# Side chains at the interface of a minibinder and a bacterial nucleotidyltransferase domain

The target is a bacterial polymerase beta nucleotidyltransferase domain-containing protein.

Target sequence: MFAVSQKLLEICEKYKIGLVYLFGSQKENALKLLQGEKVVIDDPLADIDVGVVFLEDIEKIEKRYLLYADIYNELEDLFKPYKLDLVFLQENHSIFQLEALKGICVYSYSEEFKDSYEMQILRRAADFKYMYDKYIEEVLEKY

Starting minibinder sequence: MNRKEAILLYLVKYVRILTENLTPFNIEKTLDEFLEAKENGYDVYDELAAIEQSPELEKLGAQFEEVDAAFFERLAEAVELKAALENQ

Predicted complex (target, then binder):
Amino acid sequence: MFAVSQKLLEICEKYKIGLVYLFGSQKENALKLLQGEKVVIDDPLADIDVGVVFLEDIEKIEKRYLLYADIYNELEDLFKPYKLDLVFLQENHSIFQLEALKGICVYSYSEEFKDSYEMQILRRAADFKYMYDKYIEEVLEKY
Amino acid sequence: MNRKEAILLYLVKYVRILTENLTPFNIEKTLDEFLEAKENGYDVYDELAAIEQSPELEKLGAQFEEVDAAFFERLAEAVELKAALENQ
Repeated sequence: MFAVSQKLLEICEKYKIGLVYLFGSQKENALKLLQGEKVVIDDPLADIDVGVVFLEDIEKIEKRYLLYADIYNELEDLFKPYKLDLVFLQENHSIFQLEALKGICVYSYSEEFKDSYEMQILRRAADFKYMYDKYIEEVLEKY
Repeated sequence: MNRKEAILLYLVKYVRILTENLTPFNIEKTLDEFLEAKENGYDVYDELAAIEQSPELEKLGAQFEEVDAAFFERLAEAVELKAALENQ
């Protein structure tokens, strides 16, 4: 486990977050910020991309727009002065989630939860890619 | 950012996600999710407009209209592709 702020751990427990990933072009800088290191980002308009996975199924979480606002405001302070781009990974298509998983996991509720989630997303992304490629192939053959 | 602006930011981002996820295979489910998000966004925007407008709220409102329009454009494309497949 990386050295992370106590604030991040408290946020994850408060909001029942099971996983936190840093992804995108600034993921290494985001990790340095969480570790208390000084960073210089050449593009001051660059976003810090943070993906969260909840312990509960996303479909069971009501009023997610309120939850997003609360989590965003508490996480925002960890990455100042840079703009936070917060993503509820479970709302995204499996292909997007797969790309985010290639980032840096900075919080995990348990190794079992992390392994189960990543296996599920890998399986879903593989199934979707096959179906989408087959659909496009059939359309192209028709024309 | 204030809490209401963060709510609208989420709704804009969520509609973009729905648009990106839309395929000929998930039209009905994605449309249902879009309509629910639109209703929530409309409720939040109306509540905010009744209190006070700000430059950031106006910007987010314009972004919401933009992503709403983009969803319908993608929906039309997905429907056309589905129809092309069904013509085999």

All structures and binding outcomes here are computed predictions, not laboratory measurements.

## Trial 1: F25G

F25G is predicted to be highly unfavorable for binding. Phe25, in a binder loop, rests against the target's Tyr135, and with glycine there the binder cannot be placed reliably on the target. Glycine removes the aromatic ring and frees the backbone, so lost packing, a floppier loop or both may be responsible. Phe25 stays.

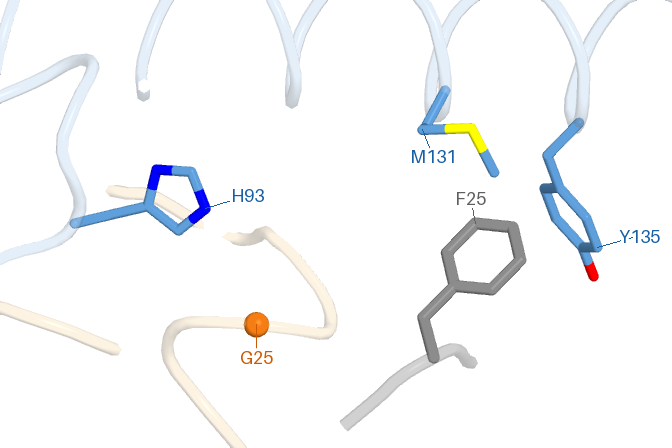
F25G laid onto the earlier design's pose, with the old side chain in gray, the new residue in orange and target His93, Met131 and Tyr135 in blue. Each close-up shows one of several predicted models, with close polar atoms joined by dashes; the discussion ignores those that don't recur across predictions.

## Trial 2: L11Y

Relative to the starting design, L11Y makes the predicted interaction stronger, and it is carried forward. Both side chains reach from binder helix 1 to target Tyr65, while binder Asn40 loses its contact with that residue. Tyrosine brings an aromatic ring and a polar hydroxyl, but the contacts do not show which matters.

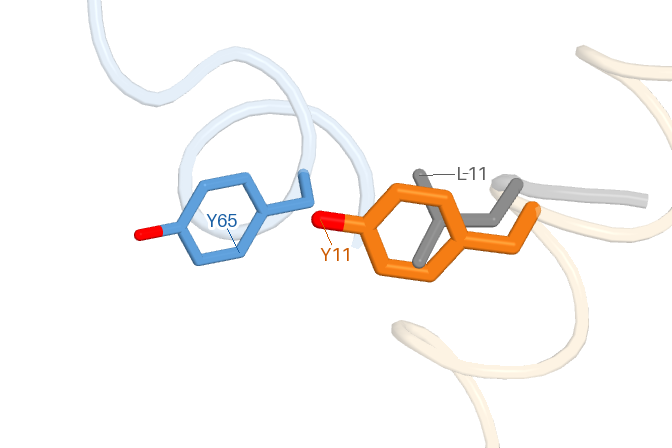
L11Y beside target Tyr65.

## Trial 3: Y10K

What Y10K does is sharply reduce predicted binding. Tyr10, in binder helix 1, nestles among target Arg64, Tyr65, Tyr68, Phe88 and Glu91, and hydrogen bonds to Glu91. The lysine variant has no dependable binding position. Lysine could in principle pair with the glutamate, but its slender, charged chain probably cannot replace a ring in such aromatic surroundings. Tyr10 is retained.

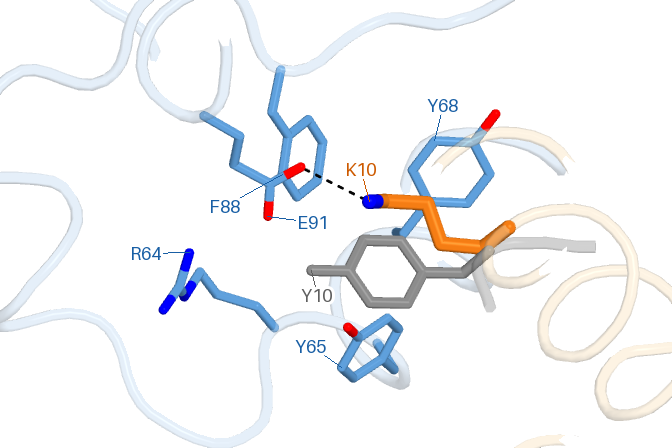
Y10K among target Arg64, Tyr65, Tyr68, Phe88 and Glu91.

## Trial 4: Y14N

The Y14N variant's modelled grip on the target is looser than before. Tyr14 in binder helix 1 lies against target Glu91, whereas asparagine makes no lasting contact. The shorter side chain seems unable to span the gap, and the substitution is dropped.

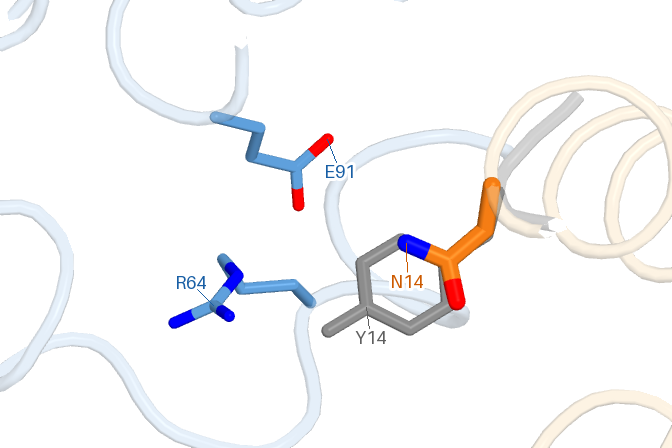
Y14N near target Arg64 and Glu91.

## Trial 5: Y10V

Y10V is computed to be very unfavorable for binding. In place of binder Tyr10's broad packing and its hydrogen bond to target Glu91, no convincing complex emerges. Valine is hydrophobic but small, and it fares badly just as lysine does, suggesting that the site needs tyrosine's ring, its hydroxyl or both. Tyr10 again stays.

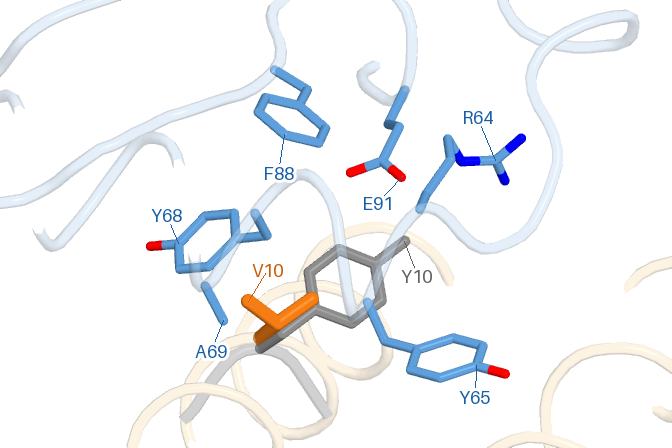
Y10V laid onto the earlier design's pose, with target Arg64, Tyr65, Tyr68, Ala69, Phe88 and Glu91.

## Trial 6: A6W

Relative to the best design so far, A6W makes the predicted interaction much weaker. Ala6 in binder helix 1 touches target Ala69. Tryptophan keeps that contact and reaches target Tyr72, but binder Met1 and Leu9 both lose their hold on Tyr72. The bulky indole probably crowds out its neighbors, and it is not kept.

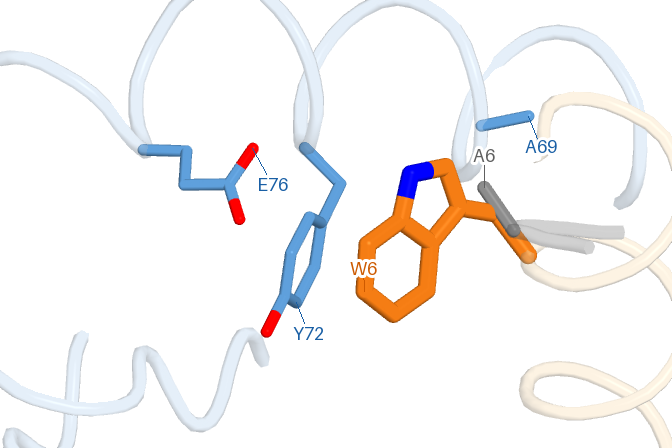
A6W facing target Ala69, Tyr72 and Glu76.

## Trial 7: V79I

V79I essentially leaves predicted binding as it was. Neither valine nor isoleucine at this position in binder helix 3 makes a persistent target contact, so the extra carbon presumably has nothing to add. Val79 remains.

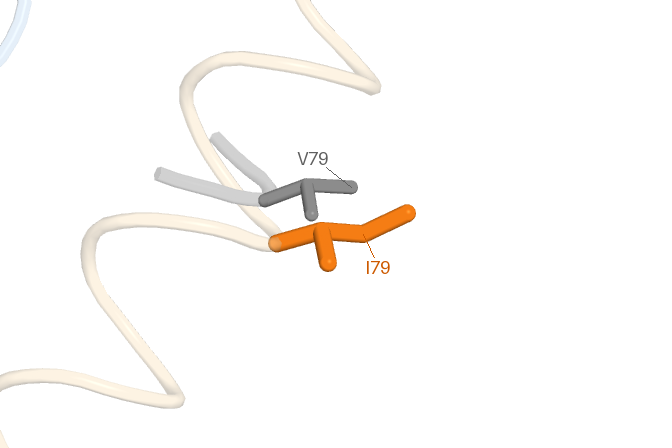
V79I, with no target residue close enough to be drawn.

## Trial 8: Y11E

The Y11E variant's predicted grip is about as tight as before. Binder Tyr11 packs against target Tyr65, while glutamate only grazes it. Ring packing alone is therefore unlikely to explain tyrosine's advantage over leucine; perhaps this position prefers some polarity. Tyr11 stays in the design.

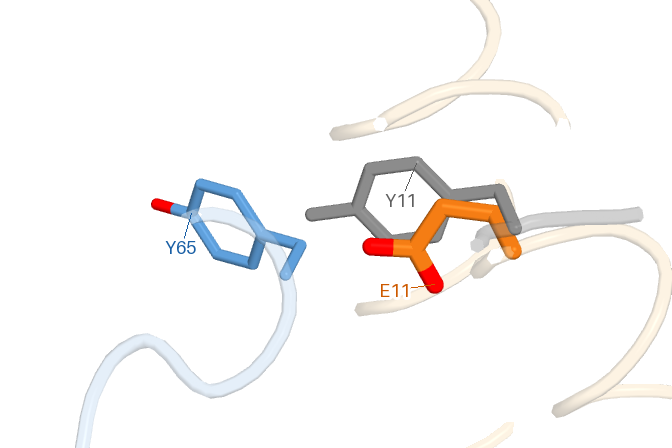
Y11E next to target Tyr65.

## Trial 9: Q88E

Q88E is expected to be neutral for binding. Gln88, the binder's last residue, leans on target Lys142 and hydrogen bonds to the backbone of target Glu138. Glutamate keeps the packing and trades the hydrogen bond for a salt bridge to Lys142. The exchange may be even, or a mobile chain end may contribute little either way. Gln88 is retained.

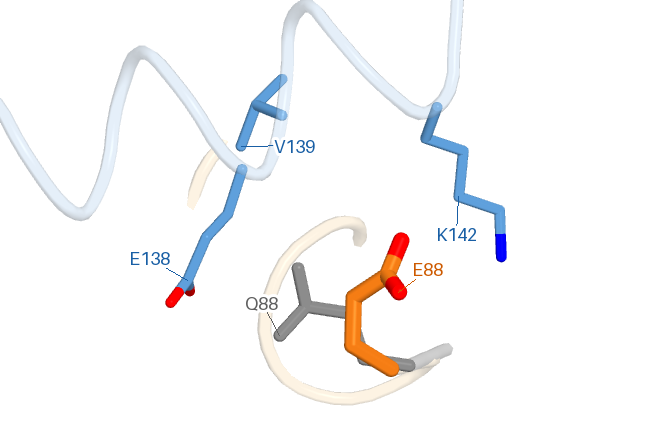
Q88E near target Glu138, Val139 and Lys142.

## Trial 10: L81M

Compared with the best design so far, L81M makes the modelled interaction neither stronger nor weaker. Leu81 in binder helix 3 contacts target Tyr135, and methionine also reaches target Ile136. The cost of ordering a more flexible side chain may offset that added contact. Leu81 stays.

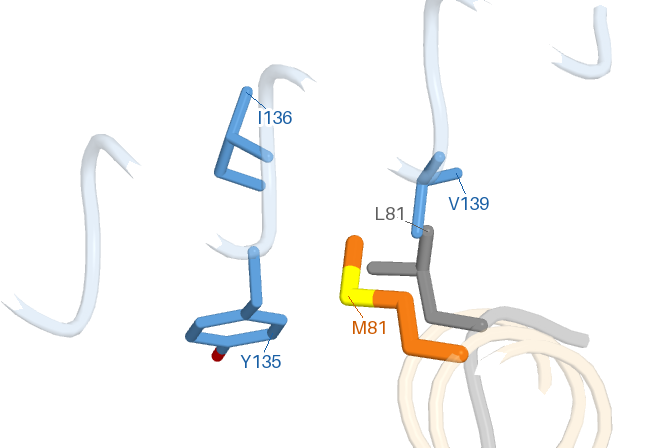
L81M beside target Tyr135, Ile136 and Val139.

## Trial 11: A6I

What A6I does is boost predicted binding, and it joins L11Y in the design. Where alanine meets only target Ala69, isoleucine also packs against target Tyr68 and Tyr72. Binder Arg3 gains a contact with Ala69, although binder Phe25 and Gln88 lose their packing against target Tyr135 and Lys142, respectively. Unlike tryptophan, isoleucine appears to fill this hydrophobic space without displacing its neighbors.

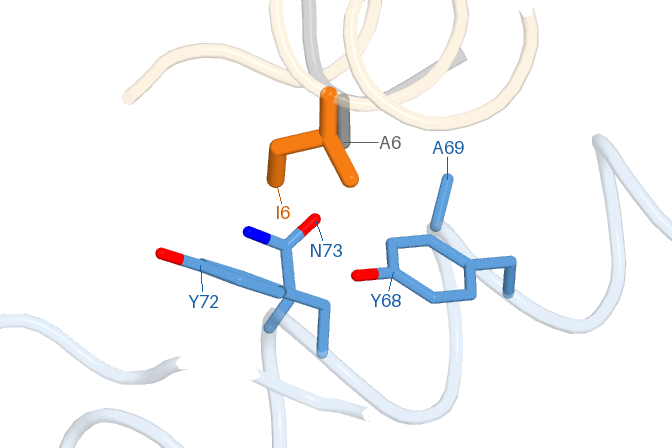
A6I among target Tyr68, Ala69, Tyr72 and Asn73.

## Trial 12: I17A

The I17A variant's computed grip is tighter than before, so the substitution is carried forward. Ile17 in binder helix 1 presses on target Glu91 and Asn92. Alanine touches only Asn92, and binder Phe25 regains its contact with target Tyr135. A small, helix-favoring residue may sit more comfortably against this polar patch than a branched hydrophobic one.

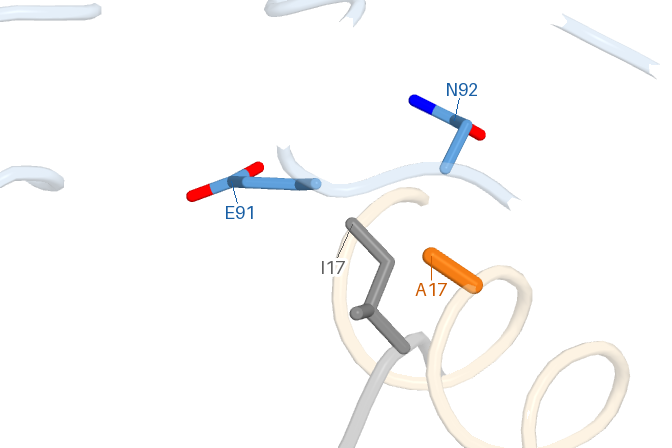
I17A facing target Glu91 and Asn92.

## Trial 13: Y14R

Y14R is predicted to be unfavorable for binding. Arginine replaces tyrosine's packing against target Glu91 with a salt bridge, but it also brings positive charge close to target Arg64, and binder Tyr10 loses a hydrogen bond to Arg64. Repulsion may contribute, though the setback with asparagine suggests that losing the ring is itself costly. Tyr14 is kept.

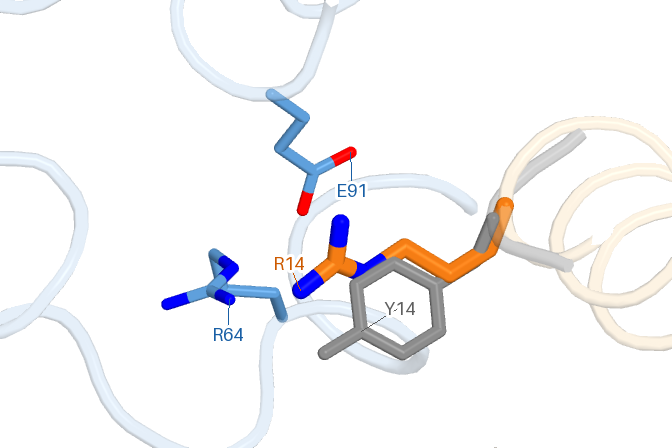
Y14R near target Arg64 and Glu91.

## Trial 14: E56I

Relative to the best design so far, E56I leaves the predicted interaction about equally strong. Glu56 in binder helix 3 only brushes target Lys83, and isoleucine makes no consistent contact. The hydrogen bond from binder Tyr10 to target Arg64 disappears here too, which suggests that this bond is dispensable. Glu56 remains.

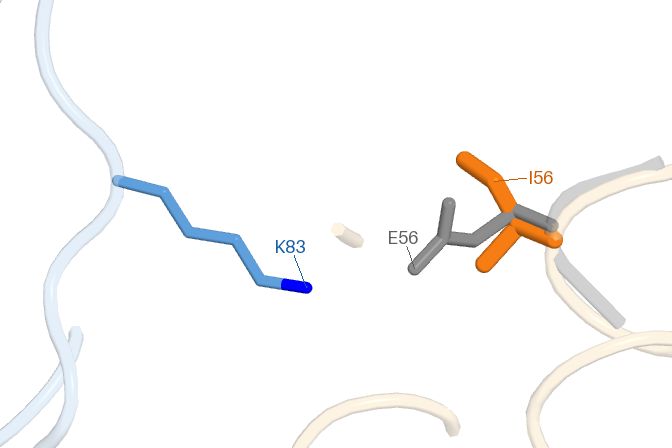
E56I near target Lys83.

## Trial 15: R3M

R3M greatly reduces predicted binding. Arg3, early in binder helix 1, lies against target Ala69 and forms a salt bridge with target Asp70. With methionine, the binder's placement becomes uncertain. Methionine is also long and flexible but carries no charge, so the missing salt bridge is the likely cause. Arg3 stays.

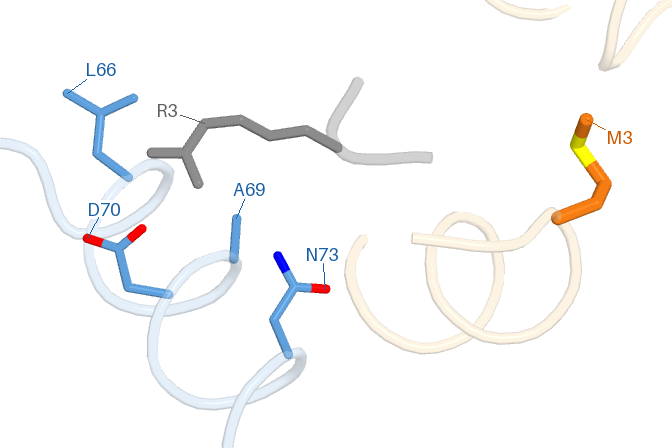
R3M laid onto the earlier design's pose, with target Leu66, Ala69, Asp70 and Asn73.

## Trial 16: Q88H

The Q88H variant's expected grip is no tighter or looser than before. Glutamine and histidine both rest against target Lys142. Together with the glutamate result, this suggests that the binder's last position tolerates varied polar side chains. Gln88 is kept.

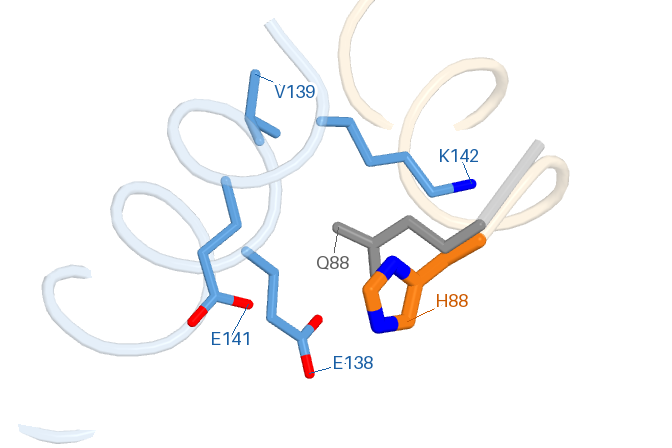
Q88H beside target Glu138, Val139, Glu141 and Lys142.

## The final design

The best design overall comes from trial 12 and carries A6I/L11Y/I17A. It is predicted to bind far better than the starting design, and its interface is modelled with confidence.

Final sequence: MNRKEIILLYYVKYVRALTENLTPFNIEKTLDEFLEAKENGYDVYDELAAIEQSPELEKLGAQFEEVDAAFFERLAEAVELKAALENQ

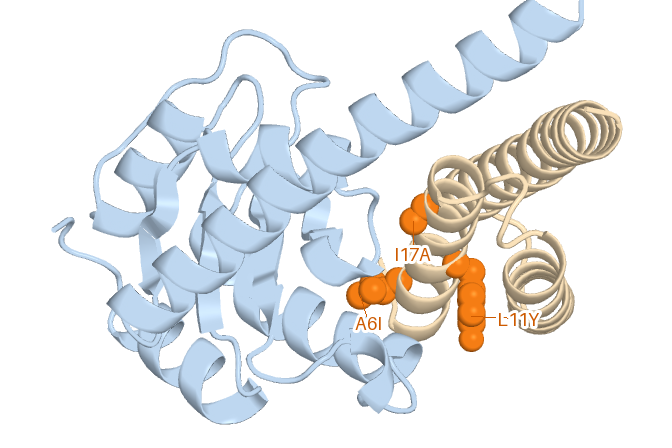
The whole final complex, with the target in pale blue, the binder in pale orange and the A6I/L11Y/I17A side chains as orange spheres.

## What this target wants from a binder

The predictions favor an interface built mainly on binder helix 1. Position 10 calls for tyrosine, set among target Tyr65, Tyr68 and Phe88 and hydrogen bonded to Glu91. Position 3 calls for a positive side chain, here arginine, opposite target Asp70. Tyrosine is preferred at position 14, against target Glu91, and phenylalanine far outperforms glycine at loop position 25, near target Tyr135.

Size needs tuning in both directions. The predictions favor a medium hydrophobic side chain at binder position 6, against target Tyr68, Ala69 and Tyr72, and a small one at position 17, beside target Asn92. At position 11, tyrosine beats leucine, and glutamate does about as well as tyrosine. The substitutions tried at binder positions 56, 79, 81 and 88 make little difference.

The choices to avoid in the binder are lysine or valine at position 10, glycine at 25, loss of the charge at 3, tryptophan's bulk at 6, and asparagine or arginine at 14, where a positive charge lands close to target Arg64.